# Binding a Strand Edge on a DUF2914 Domain

An exposed β-strand poses a double chemical problem: its backbone needs hydrogen-bond partners, while its side chains mix greasy and charged groups. Here a 76-residue minibinder meets such a strand on a DUF2914 domain-containing protein from a Nitrospinota bacterium. All structures and binding changes are computed, and none is confirmed by measurement.

Target: MPPLLLSALLFCFLLAPNGRSAIAATAQVPSYTAVLADGPARKTPVMEFDCHQDVYVFFTWYGLSGLHQITALWYNPGEKQESQIDLKFIAAEGKTENWVALKLLDLKREKNPVLPSLASSKFIGKWETRIYLDGNFLEKKNFEVRCD

Starting binder: MSDLEVEIFETGGDDSILIFFFKDDNGRDITIQFSLDFIRNNSPDELAEILKEMVADHPELFEEMLEIILKLKEKL

In silico complex, binder last:
Amino acid sequence: MPPLLLSALLFCFLLAPNGRSAIAATAQVPSYTAVLADGPARKTPVMEFDCHQDVYVFFTWYGLSGLHQITALWYNPGEKQESQIDLKFIAAEGKTENWVALKLLDLKREKNPVLPSLASSKFIGKWETRIYLDGNFLEKKNFEVRCD
Amino acid sequence: MSDLEVEIFETGGDDSILIFFFKDDNGRDITIQFSLDFIRNNSPDELAEILKEMVADHPELFEEMLEIILKLKEKL
Repeated sequence: MPPLLLSALLFCFLLAPNGRSAIAATAQVPSYTAVLADGPARKTPVMEFDCHQDVYVFFTWYGLSGLHQITALWYNPGEKQESQIDLKFIAAEGKTENWVALKLLDLKREKNPVLPSLASSKFIGKWETRIYLDGNFLEKKNFEVRCD
Repeated sequence: MSDLEVEIFETGGDDSILIFFFKDDNGRDITIQFSLDFIRNNSPDELAEILKEMVADHPELFEEMLEIILKLKEKL
């Protein structure tokens, strides 16, 4: 009596392993942190930026190794993509730290060299950055840009 | 090709990194980073192999970047 019940339980466990292969074919979300900041030396979260600042996303990655690419897409208050930043790096297995930065001054001066503040008016308000690792979406972050 | 920017960010200890910045032909901002620890701990041939892979889409930058990496390695 008991031996037949044990055999049935073992068969159920043996039929499950193929699901692991399918899951292993999809990317897992790595262990990481991502923090909006106003400079590479400061990792305290900042949610509001002056229109003359650079907007940093500071990363810490845990347990990655080898070559990886971060993609950050940056959407203005009108929901238009203004920038794409790709960062390629070699991850150390324990911990890797890096960042990407949106340079707001560079975006403003391209079309309004006389009055950059007029160009920056469409950059005032709520922004969104979307973060990808190796083409896989990780998270989005919202932040505010203001002048004065 | 023309506007490769190079920086070293030193935040103390193991945090120091070599950063290359350039804009590609599609207007994307490309950043390539190497920790100084990685540069120190890998041979010139290993650094050249990985750099070739990292800049495969921008092969015209390979020699300039490699020269900078290897000159920095000599100081480490």

The binder's third strand pairs with target Gln84, Asp86 and Lys88. Its first two strands meet target Trp99, and its helices cover target Leu67 and Ile90. Each mutant is built from, and compared with, the incumbent, the best design so far. Residues belong to the binder unless marked as the target's.

## The paired strand and its flanks

Q: What is the expected binding outcome of Ile32→Glu with Met54→Tyr?

A: Likely greatly impaired. No reliable bound structure emerges. Ile32 grazes target Lys88, while Met54, in the second helix, nestles among target Leu67, Lys88, Phe89 and Ile90. An added charge or a rigid ring could be responsible.

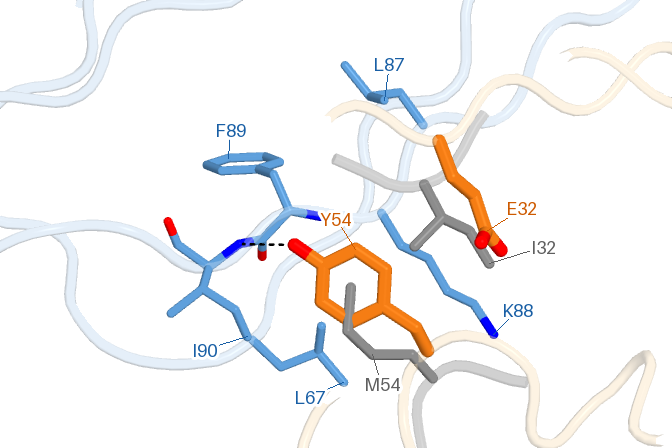
Met54→Tyr and Ile32→Glu near target Leu67, Lys88 and Ile90, with old side chains gray, new ones orange and target residues blue. The close-ups each come from a single predicted structure, whose polar contacts are dashed; a bond that most other predictions lack is treated as absent in the text.

Q: How do Asp15→Tyr and Arg28→Gln affect predicted binding?

A: Very unfavourably. Tyr15 gives a loop new contact with target Glu97, and Gln28 keeps the packing against target Gln84 while adding a hydrogen bond. These gains leave the decline unexplained.

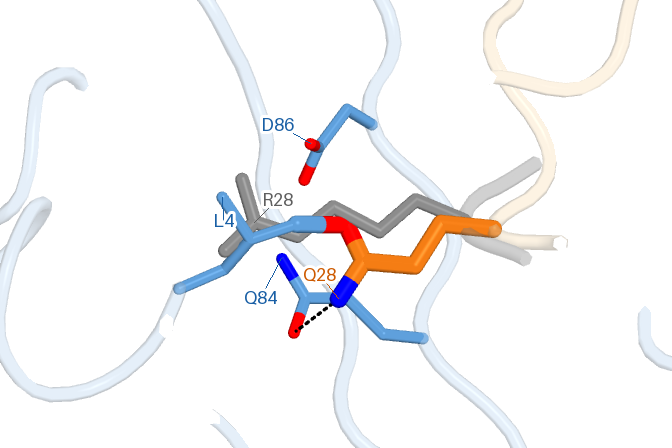
Arg28→Gln beside target Gln84 and Asp86.

Q: Are Phe9→Leu and Asp57→Gln expected to enhance or reduce affinity?

A: Neither, and the incumbent stays. Leu9, on the first strand, loses target Pro40 but keeps Trp99, so a ring seems dispensable here. Position 57 still only brushes target Lys88.

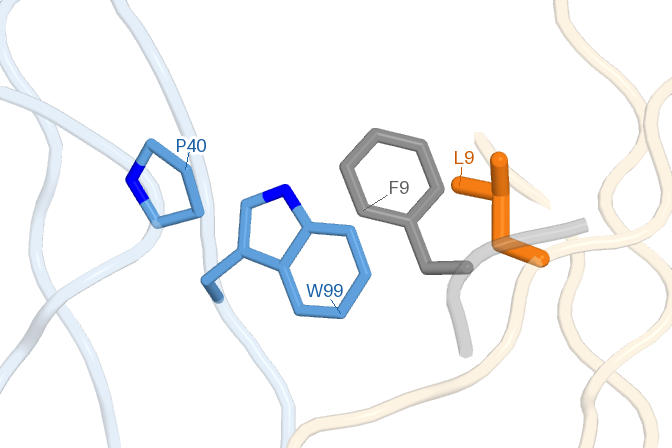
Phe9→Leu beside target Pro40 and Trp99.

Q: Does combining Phe9→Tyr, Arg28→Met, Gln33→Val and Phe38→Met enhance predicted affinity?

A: No, it is greatly diminished. The original residues touch target Trp99, Gln84, Leu87 and Ile90, respectively. With no trustworthy complex to inspect, no swap can be singled out.

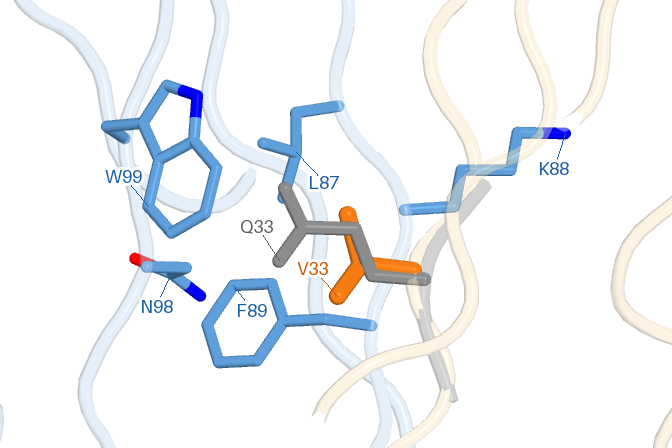
Gln33→Val, laid onto the earlier pose, near target Leu87 and Phe89.

Q: Is modelled complex formation favoured by Arg28→Phe, Ile32→Val, Phe38→Ile and Ile50→Leu?

A: Disfavoured. Phe28 still meets target Gln84, Val32 rests against target Lys88, and helix positions 38 and 50 retain target Ile90. Ile17, however, loses target Trp99, which may contribute.

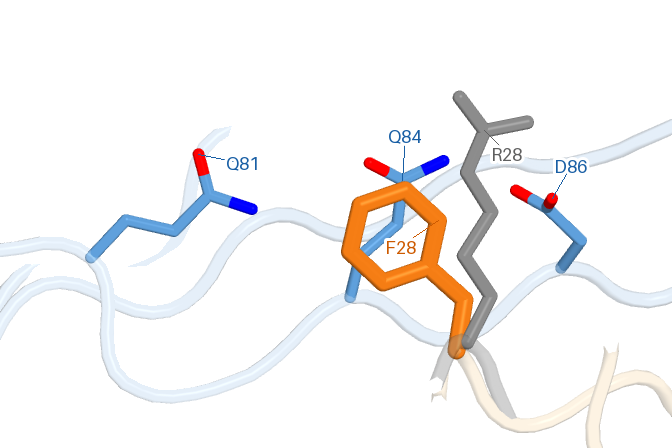
Arg28→Phe near target Gln84 and Asp86.

Q: Ile17→Thr, Ile30→Tyr, Glu53→Leu and Met54→Trp give a better predicted binder. Agree or disagree?

A: Disagree; it is predicted to bind far worse. Thr17 loses target Trp99, Leu53 scarcely reaches target Leu67, and Tyr30 stays against target Asp86. Trp54 keeps methionine's packing partners but loses its backbone hydrogen bond to target Lys88. Ile50 moves from target Ile90 to Leu67, suggesting that the bulky indole may displace the helix.

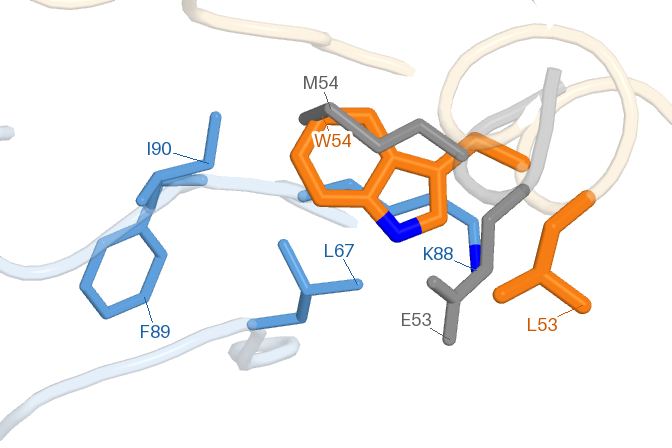
Met54→Trp and Glu53→Leu near target Leu67 and Ile90.

## Side chains along the sheet

Q: What binding outcome is expected from Gln33→Val with Ile50→Val?

A: Likely comparable, so neither is kept. Valine suits strands, and Val33 preserves the backbone pairing with target Lys88 while reaching Phe89 as well as Leu87. Val50 still touches target Ile90, but Ile19 loses target Trp99.

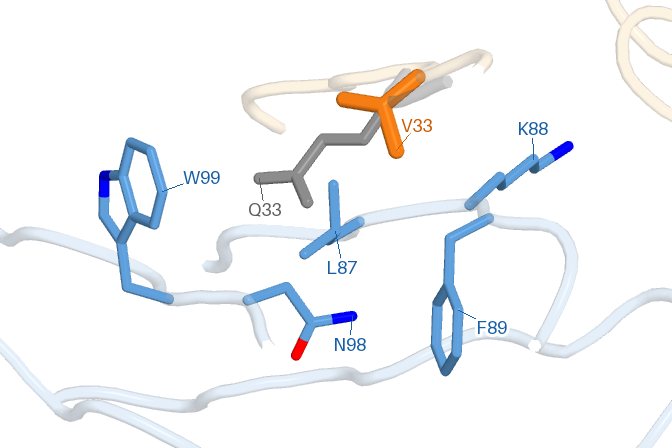
Gln33→Val beside target Leu87 and Phe89.

Q: What is the predicted effect of Phe9→Tyr with Thr31→Ile?

A: Favourable: binding improves, and both swaps enter the incumbent. Ile31 keeps the backbone bonds to target Asp86 and Lys88 and now packs against Ile85 as well as Leu87. Replacing threonine's hydroxyl with hydrocarbon plausibly suits these greasy neighbours, though neither swap is tested alone. Tyr9 retains target Trp99 but loses Pro40, and Met54 loses target Phe89.

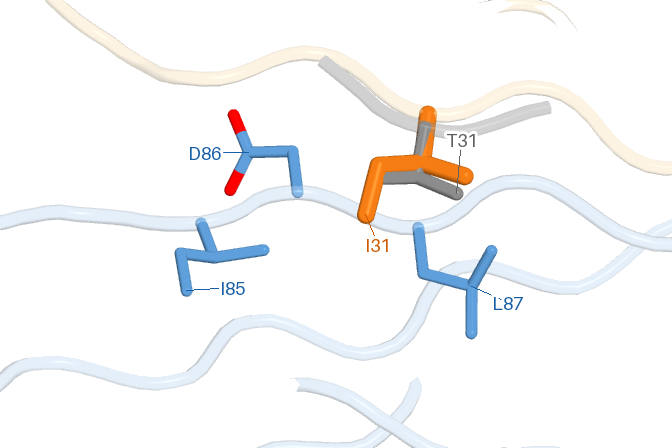
Thr31→Ile beside target Ile85 and Leu87.

Q: Should Tyr9→His with Phe34→Lys raise or lower modelled affinity?

A: Lower it. His9 still meets target Trp99, but Lys34 only skims target Ile90, which Phe34 packs against in the incumbent, and the binder shifts. A charged chain is probably a poor cover for that isoleucine, although histidine may share responsibility.

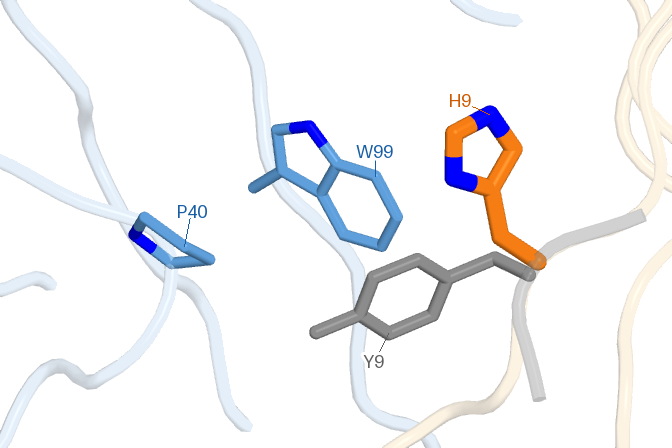
Tyr9→His beside target Pro40 and Trp99.

Q: Is predicted affinity enhanced by Arg28→Val, Ile31→Arg, Ile32→Arg and Ile50→Phe?

A: No, it falls steeply. The binder docks differently, with Arg31 pairing with target Gln84 and Asp86 instead of Asp86 and Lys88. Val28 moves to target Gln81 and Ser83, and Phe50 leaves target Ile90 for Leu67. Arg31 and Arg32 form salt bridges with target Asp106 and Asp86, respectively, which apparently cannot compensate for the slipped strand.

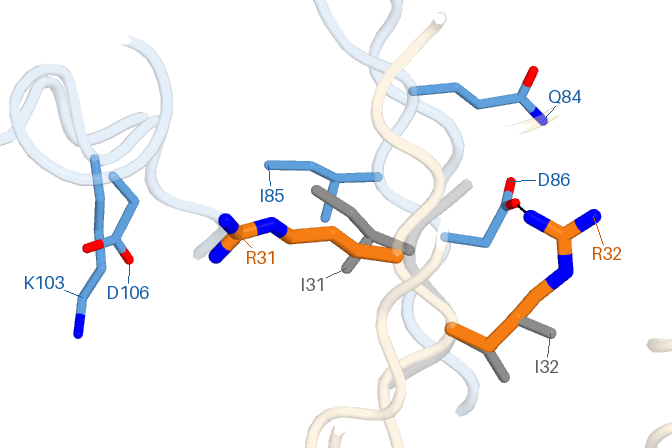
Ile31→Arg and Ile32→Arg near target Asp86 and Asp106, with the old binder laid onto the new pose.

Q: Do Arg28→Gln, Ile30→Leu, Ile31→Met and Glu53→Asp favour the modelled complex?

A: They disfavour it. Leu30 and Met31 keep their partners, and Gln28 hydrogen-bonds to target Asp86. But the shorter Asp53 loses target Leu67, the binder shifts, and Gln33 and Phe34 stop packing on target Leu87 and Ile90. Giving up strand-favouring, β-branched isoleucines may loosen the fit.

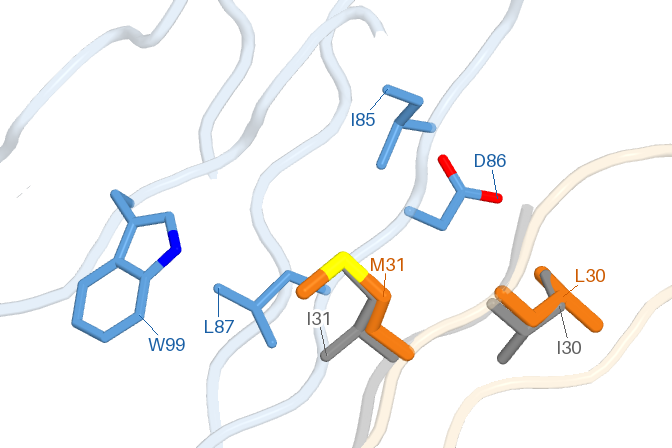
Ile31→Met and Ile30→Leu near target Ile85, Asp86 and Leu87.

Q: Ile32→Glu, Gln33→Ile, Phe38→Met and Glu53→Ile improve predicted binding. Agree or disagree?

A: Disagree; predicted binding is much worse, with no dependable docking. The original residues touch target Lys88, Leu87, Ile90 and Leu67, respectively. Glu32 and Met38 each appear in an earlier mutant with the same problem, making them suspects without isolating either.

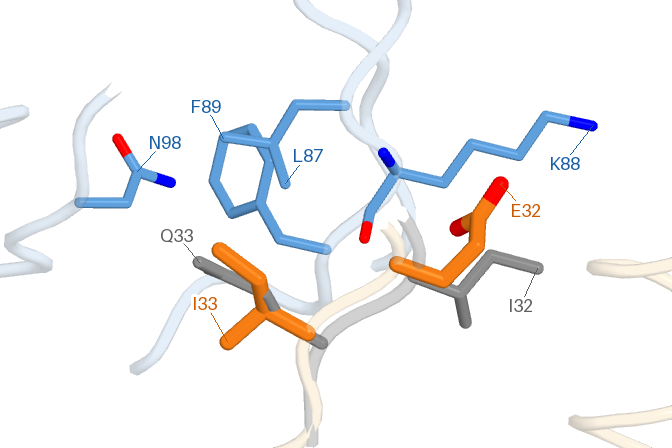
Gln33→Ile and Ile32→Glu, laid onto the earlier pose, near target Leu87 and Lys88.

Q: What is the expected outcome of Tyr9→Met, Ile30→Phe, Ile31→Gln and Met54→Glu?

A: Likely severely impaired, and the binder's placement is uncertain. Positions 9 and 30 otherwise meet target Trp99 and Asp86. Gln31 and Glu54 put polar groups where hydrophobic chains cover target Ile85, Leu87 and Ile90, a plausible cost.

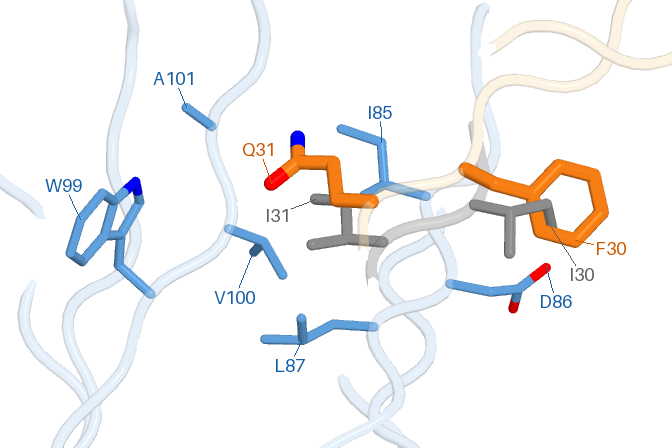
Ile31→Gln and Ile30→Phe near target Ile85, Asp86 and Leu87.

## The tryptophan patch and the helices

Q: How do Ser2→Ile, Ile17→Lys, Phe21→Lys and Lys71→Glu affect predicted binding?

A: Favourably, and all four join the incumbent. Ile17, on the second strand, has no stable contact in the preceding design. Lys17 lies against target Trp99 and hydrogen-bonds to the backbone of target Glu97, suiting a long hydrocarbon stem with a polar tip. Tyr9 also gains a hydrogen bond to the backbone of target Pro40. The other swaps make no lasting target contact, though indirect effects remain possible.

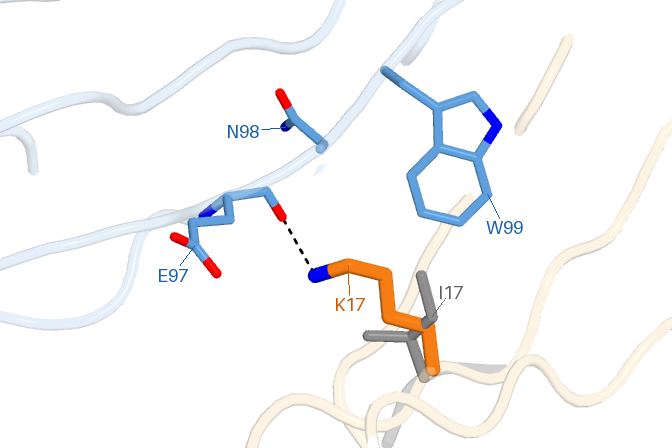
Ile17→Lys beside target Glu97 and Trp99.

Q: Are Ile19→Met, Ile32→Val, Ile50→Val and Met54→Asn expected to enhance or reduce affinity?

A: Reduce it. Met19, Val32 and Val50 touch target Trp99, Lys88 and Ile90, respectively. Short, polar Asn54 keeps the backbone bond to target Lys88 but loses methionine's packing, a likely cause. Tyr9 also loses its bond to target Pro40, and Lys17 its packing on target Trp99.

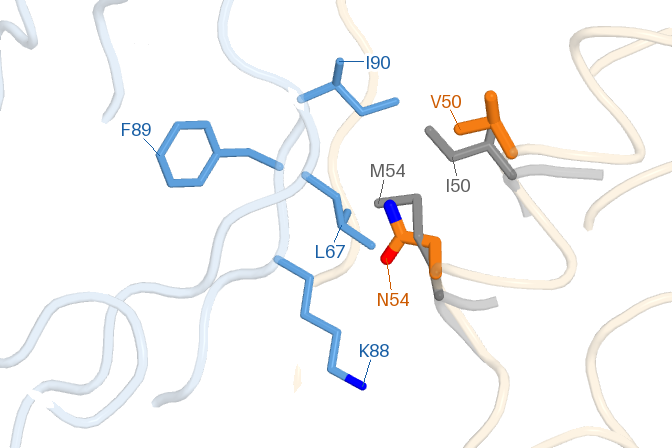
Met54→Asn and Ile50→Val near target Leu67, Lys88 and Ile90.

Q: Do Asp25→Glu, Glu46→Ile, Ile50→Val and Glu74→Gly enhance predicted affinity?

A: No, it is comparable, and the incumbent stays. Only position 50 steadily touches the target, and valine again maintains the contact with target Ile90.

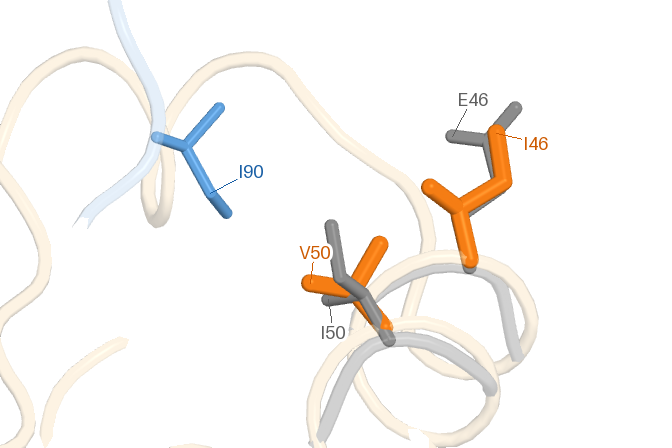
Ile50→Val and Glu46→Ile, with target Ile90.

## What this target wants

The best design carries Ser2→Ile, Phe9→Tyr, Ile17→Lys, Phe21→Lys, Thr31→Ile and Lys71→Glu, and is predicted to bind far better than the start.

Final binder: MIDLEVEIYETGGDDSKLIFKFKDDNGRDIIIQFSLDFIRNNSPDELAEILKEMVADHPELFEEMLEIILELKEKL

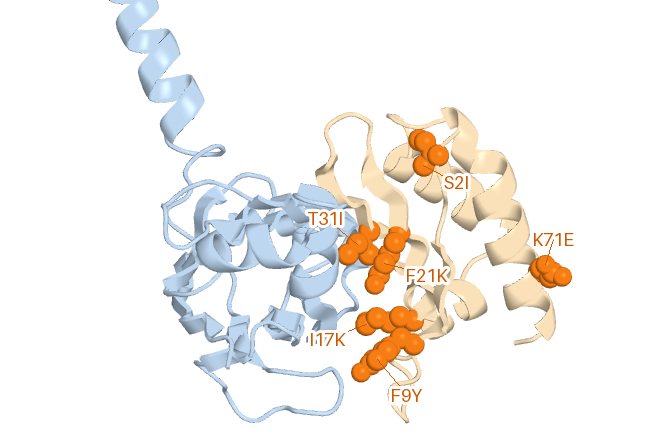
The final complex, with the target pale blue, the binder pale orange and side chains that differ from the start as orange spheres.

The predictions favour backbone pairing from positions 29, 31 and 33 to target Gln84, Asp86 and Lys88, with hydrophobic Ile31 over target Ile85 and Leu87. Around target Trp99, they favour Ile19 alongside Tyr9 and Lys17, which combine packing with hydrogen bonds to the target's backbone. Lys23 adds a salt bridge to target Glu110.

Target Ile90 appears to want hydrophobic cover from Phe34, Phe38, Ile50 and flexible Met54, with valine tolerated at 50. Glu53 helps cover target Leu67.

The predictions discourage charges at 31, 32 and 34, aromatic or polar replacements for Met54, and replacing Arg28. Each caution rests on combined swaps, so individual blame remains uncertain.